Engineer: The target is a cupin type-2 domain-containing protein from unclassified Acidobacteriota.

Target sequence: MRIVNRWTLGVTFAVGLAVTALATPGSGVVSNVISRATLSDGVNLKFKNRFTDFEVKLQIKGPADFISQQVTLAPGGMSGWHSHSGPALVSVVSGTATFYQGDDPSCSPTVVTAGNVFVEQGEDVHIARNEAMTDLVLKVLYITPVGAAQRVDEPSPGNCPF

Starting nanobody, numbered sequentially along the chain: QVQLVESGGGLVQAGGSLRLSCAASGSISSLGSVGWYRQAPGKQRELVAVIYSKGGTRYADSVEGRSTISSDNAKNTVYLQLSSLKPEDTAVYYCNARLPGPRPGYISEEYWGQGTQVTVSS

The predicted pose of the binder on its target:
């Protein structure tokens, strides 16, 4: 029984596995930071509307930066896989955003249309895509540690074909 | 619902290697990700490595090139191989699992092991 072919195939593997750490760049995307402002002492805000069930609680312990950014994705554009060092409020100004989560093995889309907000928890690896035929315009508010970047580029989690 | 049990910690000399194991009570192929975190005394818990259910990996900068995370789905076990260990790697290492969750904004469930101590002597 000759198994020489099995040994040669088993040895000649591409040790190029080292590229699994490469960040996933965006494409068809333009980002413009509008502002970065520092909340120096944190906040502990509680508001209850007297006439409705509307209530807001906001607690930030210690200093934080508030970063306002516009992100525009051309048709077929994508943000690249990334995470944030804090939460983000993503307003869809025009077009349709499609979000995917790295920890979702089914690669299920979450679709957010104009006039709606998508809330990102932070630290999760995710991607935004424009799968529609018109420009996608996002206005994003990030809350981050002081001086932190609002975006951390990440390698592909491997759960989606992109 | 998922129970995680770490093993493989211990005392090792600087420059040495260890393999940490995280055994899950259920199928790891149904999880979104499994990761390793560590906490040194007086410090915050920090990411070490994550493996996603489809095989993508993520590493902290401090262990890049010195660590490999892998899974054995048949044994429902995730491994963290650490090499070229430094005294700064001394910490309790925790296994973490996250279920896939709906958006916006929340992972629906995550689970932590009890931790395994790694001590690197100089």
């Amino acid at each position: 029984m000759r198994i020489v072919n099995r040994w040669t195939l088993g040895v000649t593997f591409a040790v190029g596995l080292a590229v699994t750490a490469l960040a996933t760049p965006g494409s068809g995307v333009v980002s413009n930071v509008i502002s970065r402002a520092t909340l120096s002492d944190g906040v502990n805000l509680k508001f209850k509307n007297r006439f409705t069930d509307f209530e807001v609680k906001l607690q930030i312990k210690g200093p934080a930066d508030f970063i306002s950014q516009q992100v525009t994705l051309a048709p077929g554009g994508m943000s690249g896989w990334h995470s944030h060092s804090g939460p983000a409020l993503v307003s869809v100004v025009s077009g349709t955003a499609t979000f995917y989560q790295g920890d979702d093995p089914s690669c299920s889309p979450t679709v957010v249309t104009a006039g709606n907000v998508f809330v990102e928890q932070g630290e999760d690896v995710h991607i935004a895509r424009n799968e529609a035929m018109t420009d996608l315009v996002l206005k994003v508010l990030y809350i981050t540690p002081v001086g932190a970047a609002q975006r951390v580029d990440e390698p592909s989690p491997g759960n989606c074909p992109f | 619902q998922v129970q995680l049990v770490e093993s493989g910690g211990g005392l090792v000399q600087a420059g040495g290697s260890l393999r940490l194991s995280c055994a899950a009570s259920g199928s790891i192929s149904s999880l979104g990700s499994v990761g390793w975190y560590r906490q040194a005394p007086g410090k915050q818990r920090e990411l070490v490595a994550v493996i996603y259910s489809k095989g993508g990996t993520r590493y902290a900068d401090s262990v890049e090139g010195r660590s490999t995370i892998s899974s054995d789905n048949a044994k429902n076990t995730v491994y963290l191989q650490l090499s070229s260990l430094k005294p700064e790697d001394t910490a309790v290492y925790y296994c973490n699992a996250r279920l896939p969750g709906p958006r916006p904004g929340y992972i629906s469930e995550e689970y932590w092991g009890q931790g395994t101590q790694v001590t690197v002597s100089s």

Analyst: All structures and effects on binding here are computed predictions, not laboratory measurements.

Engineer: Following G101→P in the binder's CDR3, how does binding compare with the starting sequence?

Analyst: It is predicted to be far better. Glycine makes no steady contact, whereas proline rests against target Q101, D103 and D104. The pose shifts: binder R98 moves its salt bridge from target D124 to D103, binder I107 reaches target Q121, and binder P104 leaves target F118. Proline probably both adds contact surface and stiffens the loop. This variant becomes the parent sequence.

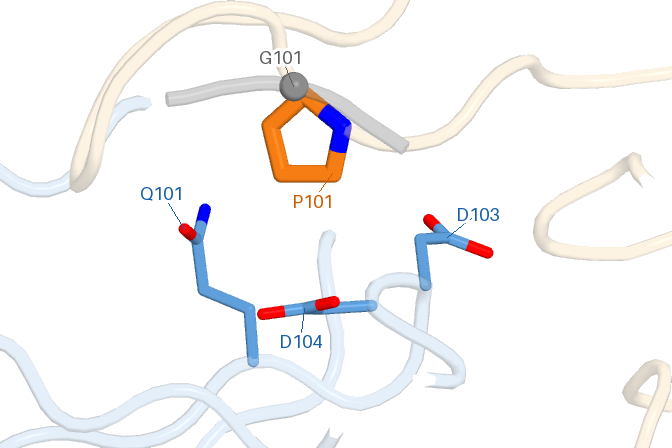
G101→P beside target Q101, D103 and D104, with the old residue in gray, the new in orange and target residues in blue. Only one of the repeated predictions is pictured each time, with dashes for its possible hydrogen bonds; the text counts only contacts that most of the models share.

Engineer: Should I107→L, also in CDR3, bind worse than the parent sequence?

Analyst: No, it should bind about the same. Both side chains lie against target Q121, and they match in size and hydrophobicity, so moving the branch point seems to matter little. I107 stays.

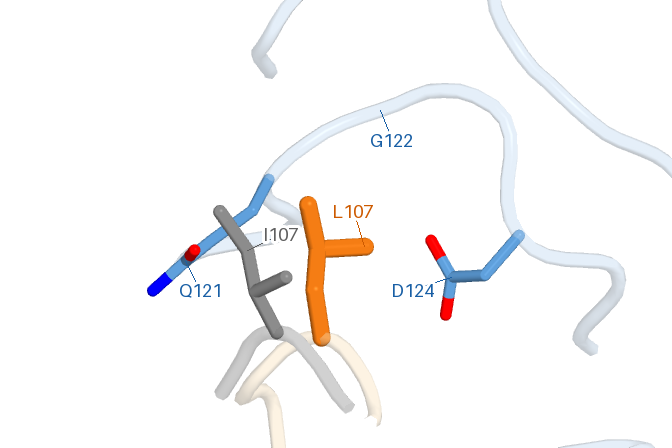
I107→L with target Q121, G122 and D124.

Engineer: Is R58→I in CDR2 a downgrade?

Analyst: Yes, a large predicted downgrade. Arginine lies against target V125 and E154 and forms a salt bridge with E154. With isoleucine, the complex has no reliable pose. A short, uncharged side chain cannot pair with the glutamate, which may explain the loss. R58 stays.

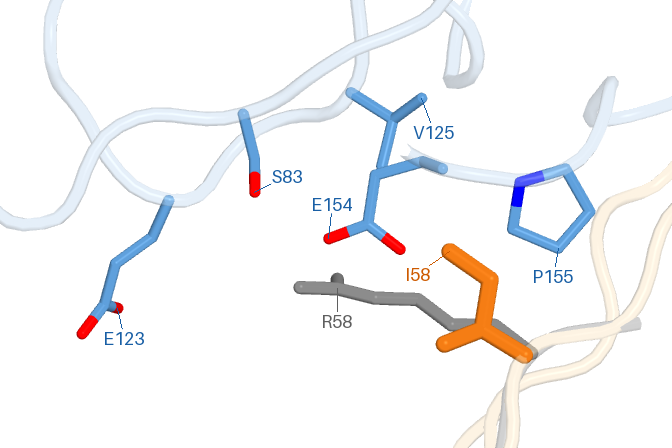
R58→I laid onto the parent's pose, near target E123, V125 and E154.

Engineer: How do you rate S108→K in CDR3 for affinity: positive, negative or null?

Analyst: Strongly negative in the prediction. Serine only grazes target D103, while lysine forms salt bridges with both D103 and D124. Binder Y52 also gains contact with D103, and binder P104 with target F118. However, D103 loses its hydrogen bond from binder S33 and its salt bridge with binder R98, which returns to D124. The lysine seems to displace better partners, so the change is dropped.

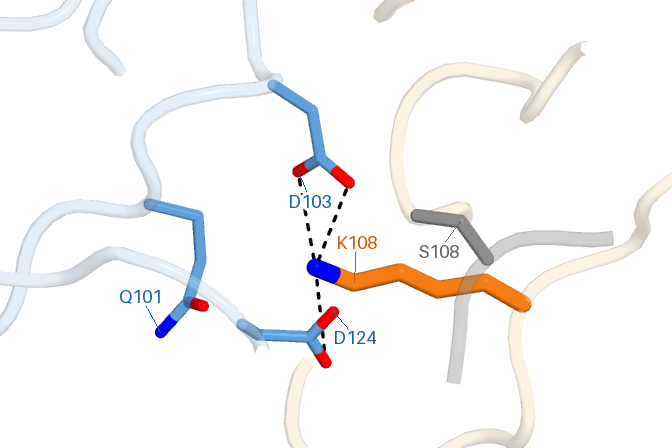
S108→K with target Q101, D103 and D124.

Engineer: How does P101→S compare with the parent sequence?

Analyst: It is predicted to bind worse. Proline's packing against target Q101, D103 and D104 gives way to a backbone hydrogen bond with D103. Binder P104 gains contact with target Q101, and binder G105 a backbone bond to target Q121, but binder R98 loses D103. The new bonds apparently cannot make up for a looser loop and the lost contacts. P101 stays.

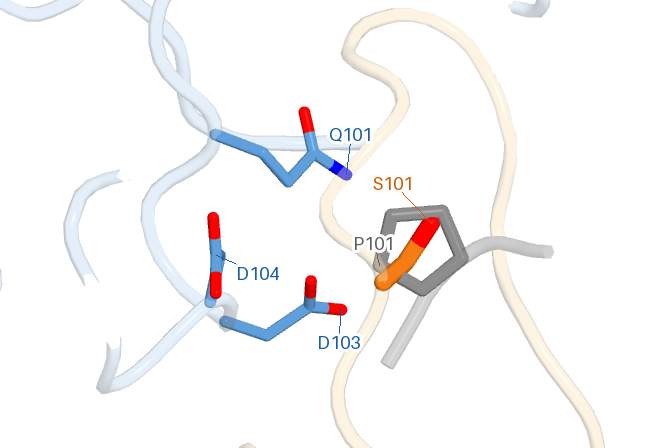
P101→S with target Q101, D103 and D104.

Engineer: Should R58→L weaken binding?

Analyst: Yes, it should bind far worse. Arginine's contacts with target V125 and E154 go, and no dependable pose emerges. Leucine might suit a valine neighbor, but like isoleucine it offers the glutamate no charge. The change is dropped.

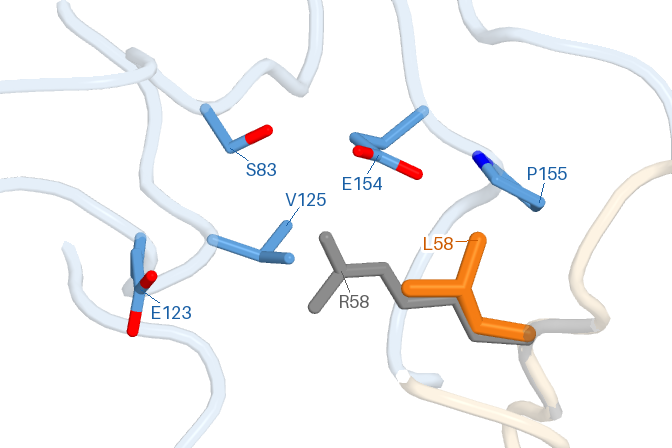
R58→L laid onto the parent's pose, near target E123, V125 and E154.

Engineer: Would you consider K54→D in CDR2 a downgrade?

Analyst: Yes, the predicted drop is large. Lysine lies along target P105, G158 and N159, whereas aspartate leaves the binder's placement uncertain. It shortens the side chain and reverses the charge near a target surface rich in acidic residues, and either could hurt. K54 stays.

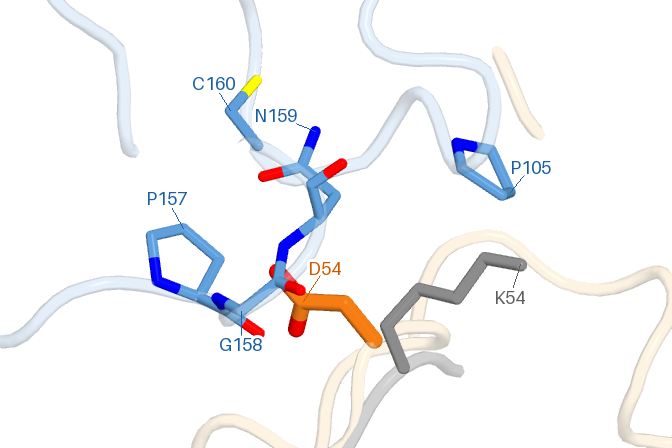
K54→D laid onto the parent's pose, near target P105, G158 and N159.

Engineer: What is your rating of T57→L in CDR2?

Analyst: Positive for affinity, most likely. Threonine only brushes target P155, while leucine settles against target V19. The larger, nonpolar side chain appears to add a hydrophobic contact that threonine does not make. The parent sequence now carries T57→L+G101→P.

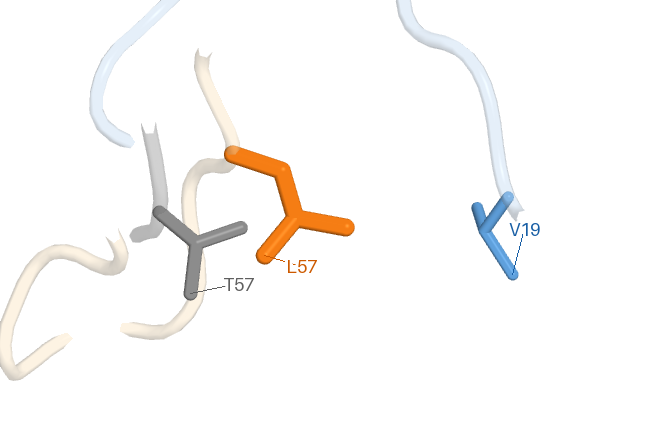
T57→L with target V19.

Engineer: With L99→E in CDR3, how does the binder compare with this parent sequence?

Analyst: It is expected to bind comparably. Leucine and glutamate both make only glancing contact with target D103. The side chain is probably too far from the target for even a new negative charge to matter. L99 stays.

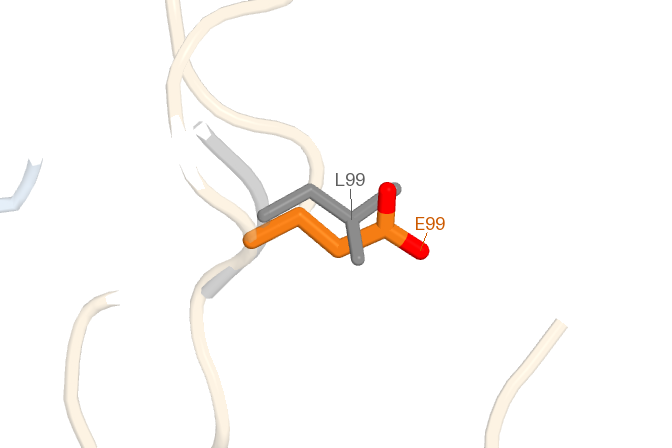
L99→E, with no target residue close enough to be drawn.

Engineer: Should the K54→Q variant bind worse?

Analyst: Yes, it is predicted to bind worse. Glutamine touches the same target residues as lysine, P105, G158 and N159, although the pose shifts, so the contacts alone do not explain the loss. Lysine makes no salt bridge here, but the order of lysine, then glutamine, then aspartate suggests that positive charge helps at a distance. K54 stays.

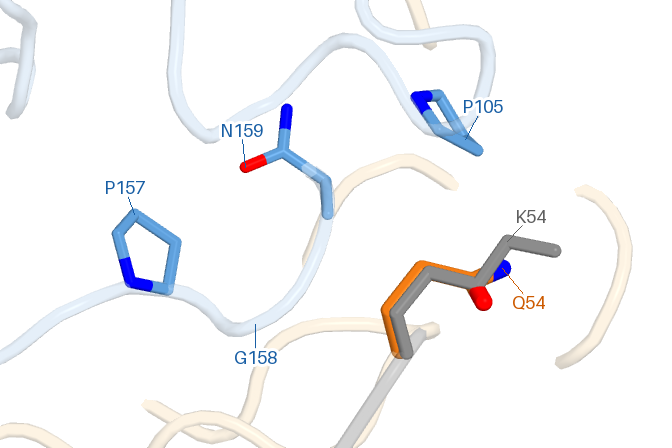
K54→Q with target P105, P157, G158 and N159.

Engineer: Does P101→A count as a downgrade?

Analyst: Yes, a predicted downgrade. In the current parent sequence, proline sits against target Q101 and D104, while alanine makes a backbone hydrogen bond with target D103 instead. Binder P104 picks up target F99 and Q101, but binder G105 loses its backbone bonds to target Q101 and T110. This suggests that the ring also positions the residues that follow it. P101 stays.

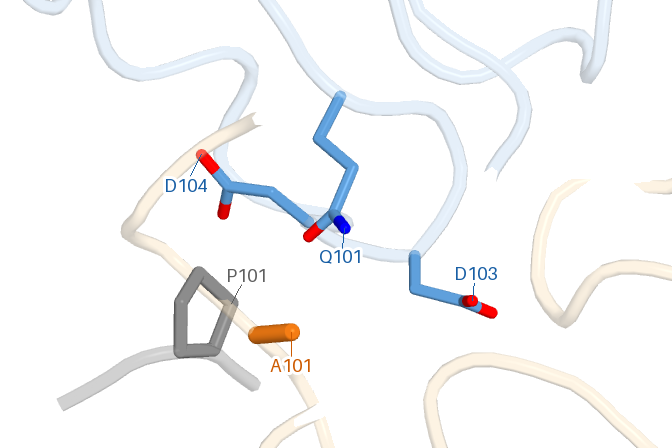
P101→A with target Q101, D103 and D104.

Engineer: Is R58→Y positive, negative or null for affinity?

Analyst: Strongly negative, by the prediction. Where arginine contacts target V125 and pairs with E154, tyrosine yields no trustworthy pose. It has bulk and a hydrogen-bonding tip but no positive charge. That is missing from all three replacements, which points to the salt bridge as the likely requirement. R58 stays.

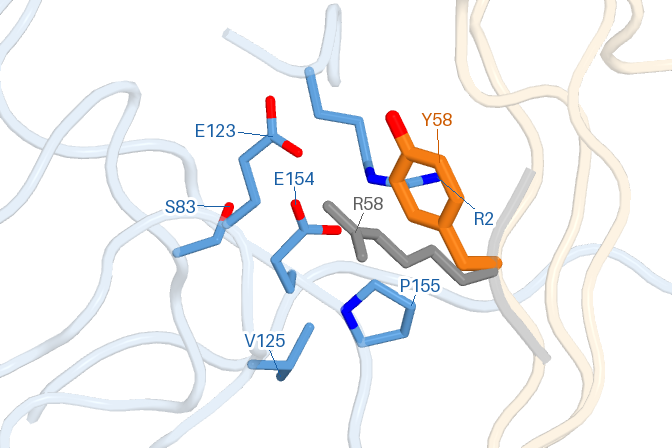
R58→Y laid onto the parent's pose, near target E123, V125 and E154.

Engineer: How does binding change with P101→L?

Analyst: It is modelled as worse than the parent sequence. Leucine keeps contact with target Q101, trades D104 for D103, and forms a backbone hydrogen bond with D103. Binder P104 gains target F118. But binder G105 loses its backbone bonds to target Q101 and T110, and binder Y106 loses its bond to Q101. Glycine, serine, alanine and leucine all trail proline, so backbone shape probably matters more than nonpolar bulk. P101 stays.

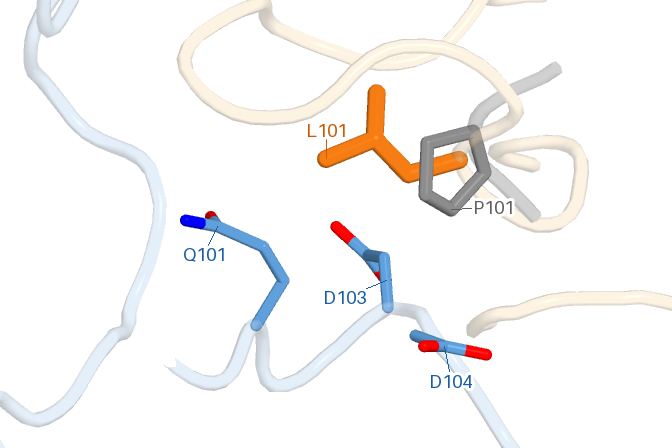
P101→L with target Q101, D103 and D104.

Engineer: Should we expect S33→R in CDR1 to bind worse?

Analyst: Yes, far worse in the prediction. Serine donates a hydrogen bond to target D103, and with arginine there is no convincing pose. Although the charge suits an aspartate, the much longer side chain may crowd a spot where binder R98 already pairs with D103. S33 stays.

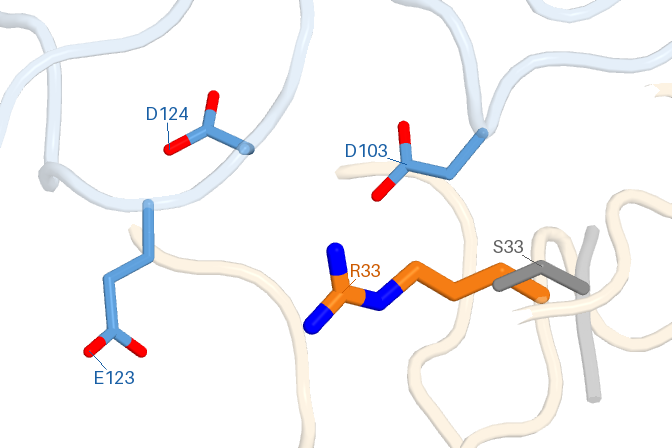
S33→R with target D103, E123 and D124.

Engineer: Should I107→P be considered a downgrade?

Analyst: No, it is a predicted upgrade. Proline rests on target Q121 just as isoleucine does, so the contacts do not account for the gain. Since leucine makes little difference here, one possibility is that the ring holds CDR3 nearer its bound shape. The change joins the parent sequence.

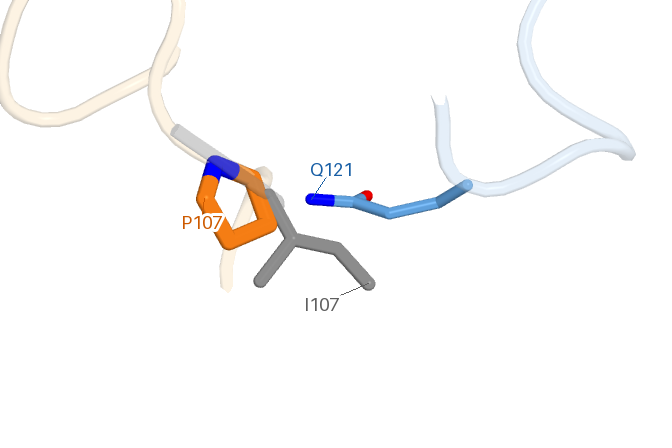
I107→P with target Q121.

Engineer: How do you rate K54→D on this updated parent sequence?

Analyst: Strongly negative for predicted affinity. Lysine now contacts target P105 and N159, and aspartate again leaves no reliable pose. The changes at binder positions 57 and 107 do not make a short, acidic residue tolerable here. K54 stays.

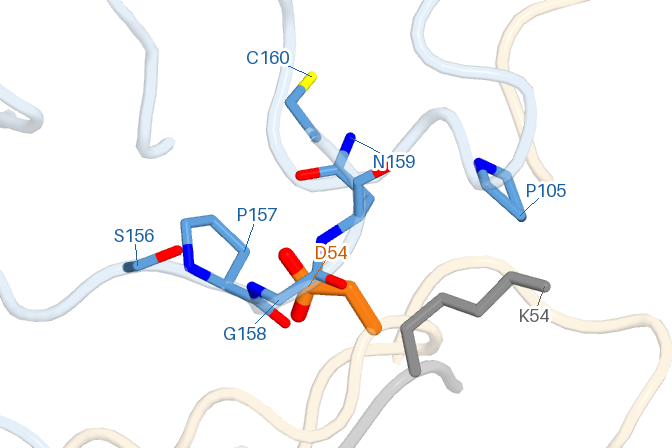
K54→D laid onto the updated parent's pose, near target P105, P157 and N159.

Engineer: Which design comes out best overall?

Analyst: The one carrying T57→L+G101→P+I107→P. It is predicted to bind far better than the starting nanobody, and its interface is modelled with confidence.

Final sequence: QVQLVESGGGLVQAGGSLRLSCAASGSISSLGSVGWYRQAPGKQRELVAVIYSKGGLRYADSVEGRSTISSDNAKNTVYLQLSSLKPEDTAVYYCNARLPPPRPGYPSEEYWGQGTQVTVSS

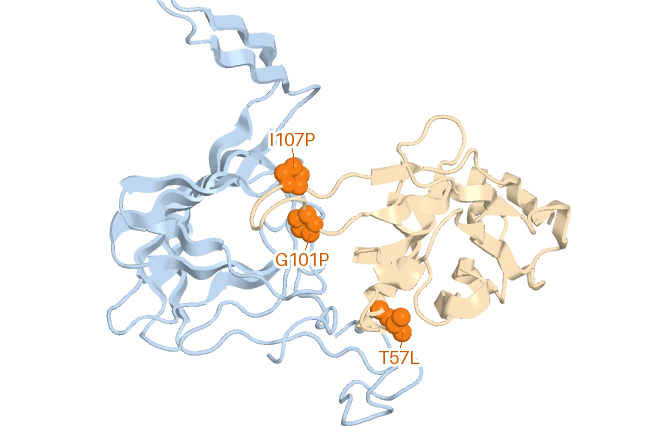
The whole final complex, with the target in pale blue, the binder in pale orange and the side chains that differ from the start as orange spheres.

Engineer: What does this target want from a binder?

Analyst: In CDR2, the predictions favor arginine at 58 to pair with target E154, lysine at 54 along target P105 and N159, and hydrophobic leucine at 57 against target V19. Binder Y52 rests on target G102, V125 and P157, and binder G56 bonds to the backbone of P157, though neither is varied here.

Around target D103, they favor a small hydrogen-bond donor at binder position 33 and a salt bridge from binder R98. In CDR3, they favor proline at 101 against target Q101, D103 and D104, and proline at 107 against target Q121. That loop also presents the backbone of binder G105 and Y106 to target Q101, with G105 reaching target T110 as well. Binder position 99 tolerates either leucine or glutamate.

The predictions argue against removing or reversing the charge at 54, putting uncharged residues at 58, or replacing the proline at 101. They also disfavor long, positive side chains at 33 and 108: even beside an acidic patch, an added charge can cost more than it brings if it disturbs the partners already there.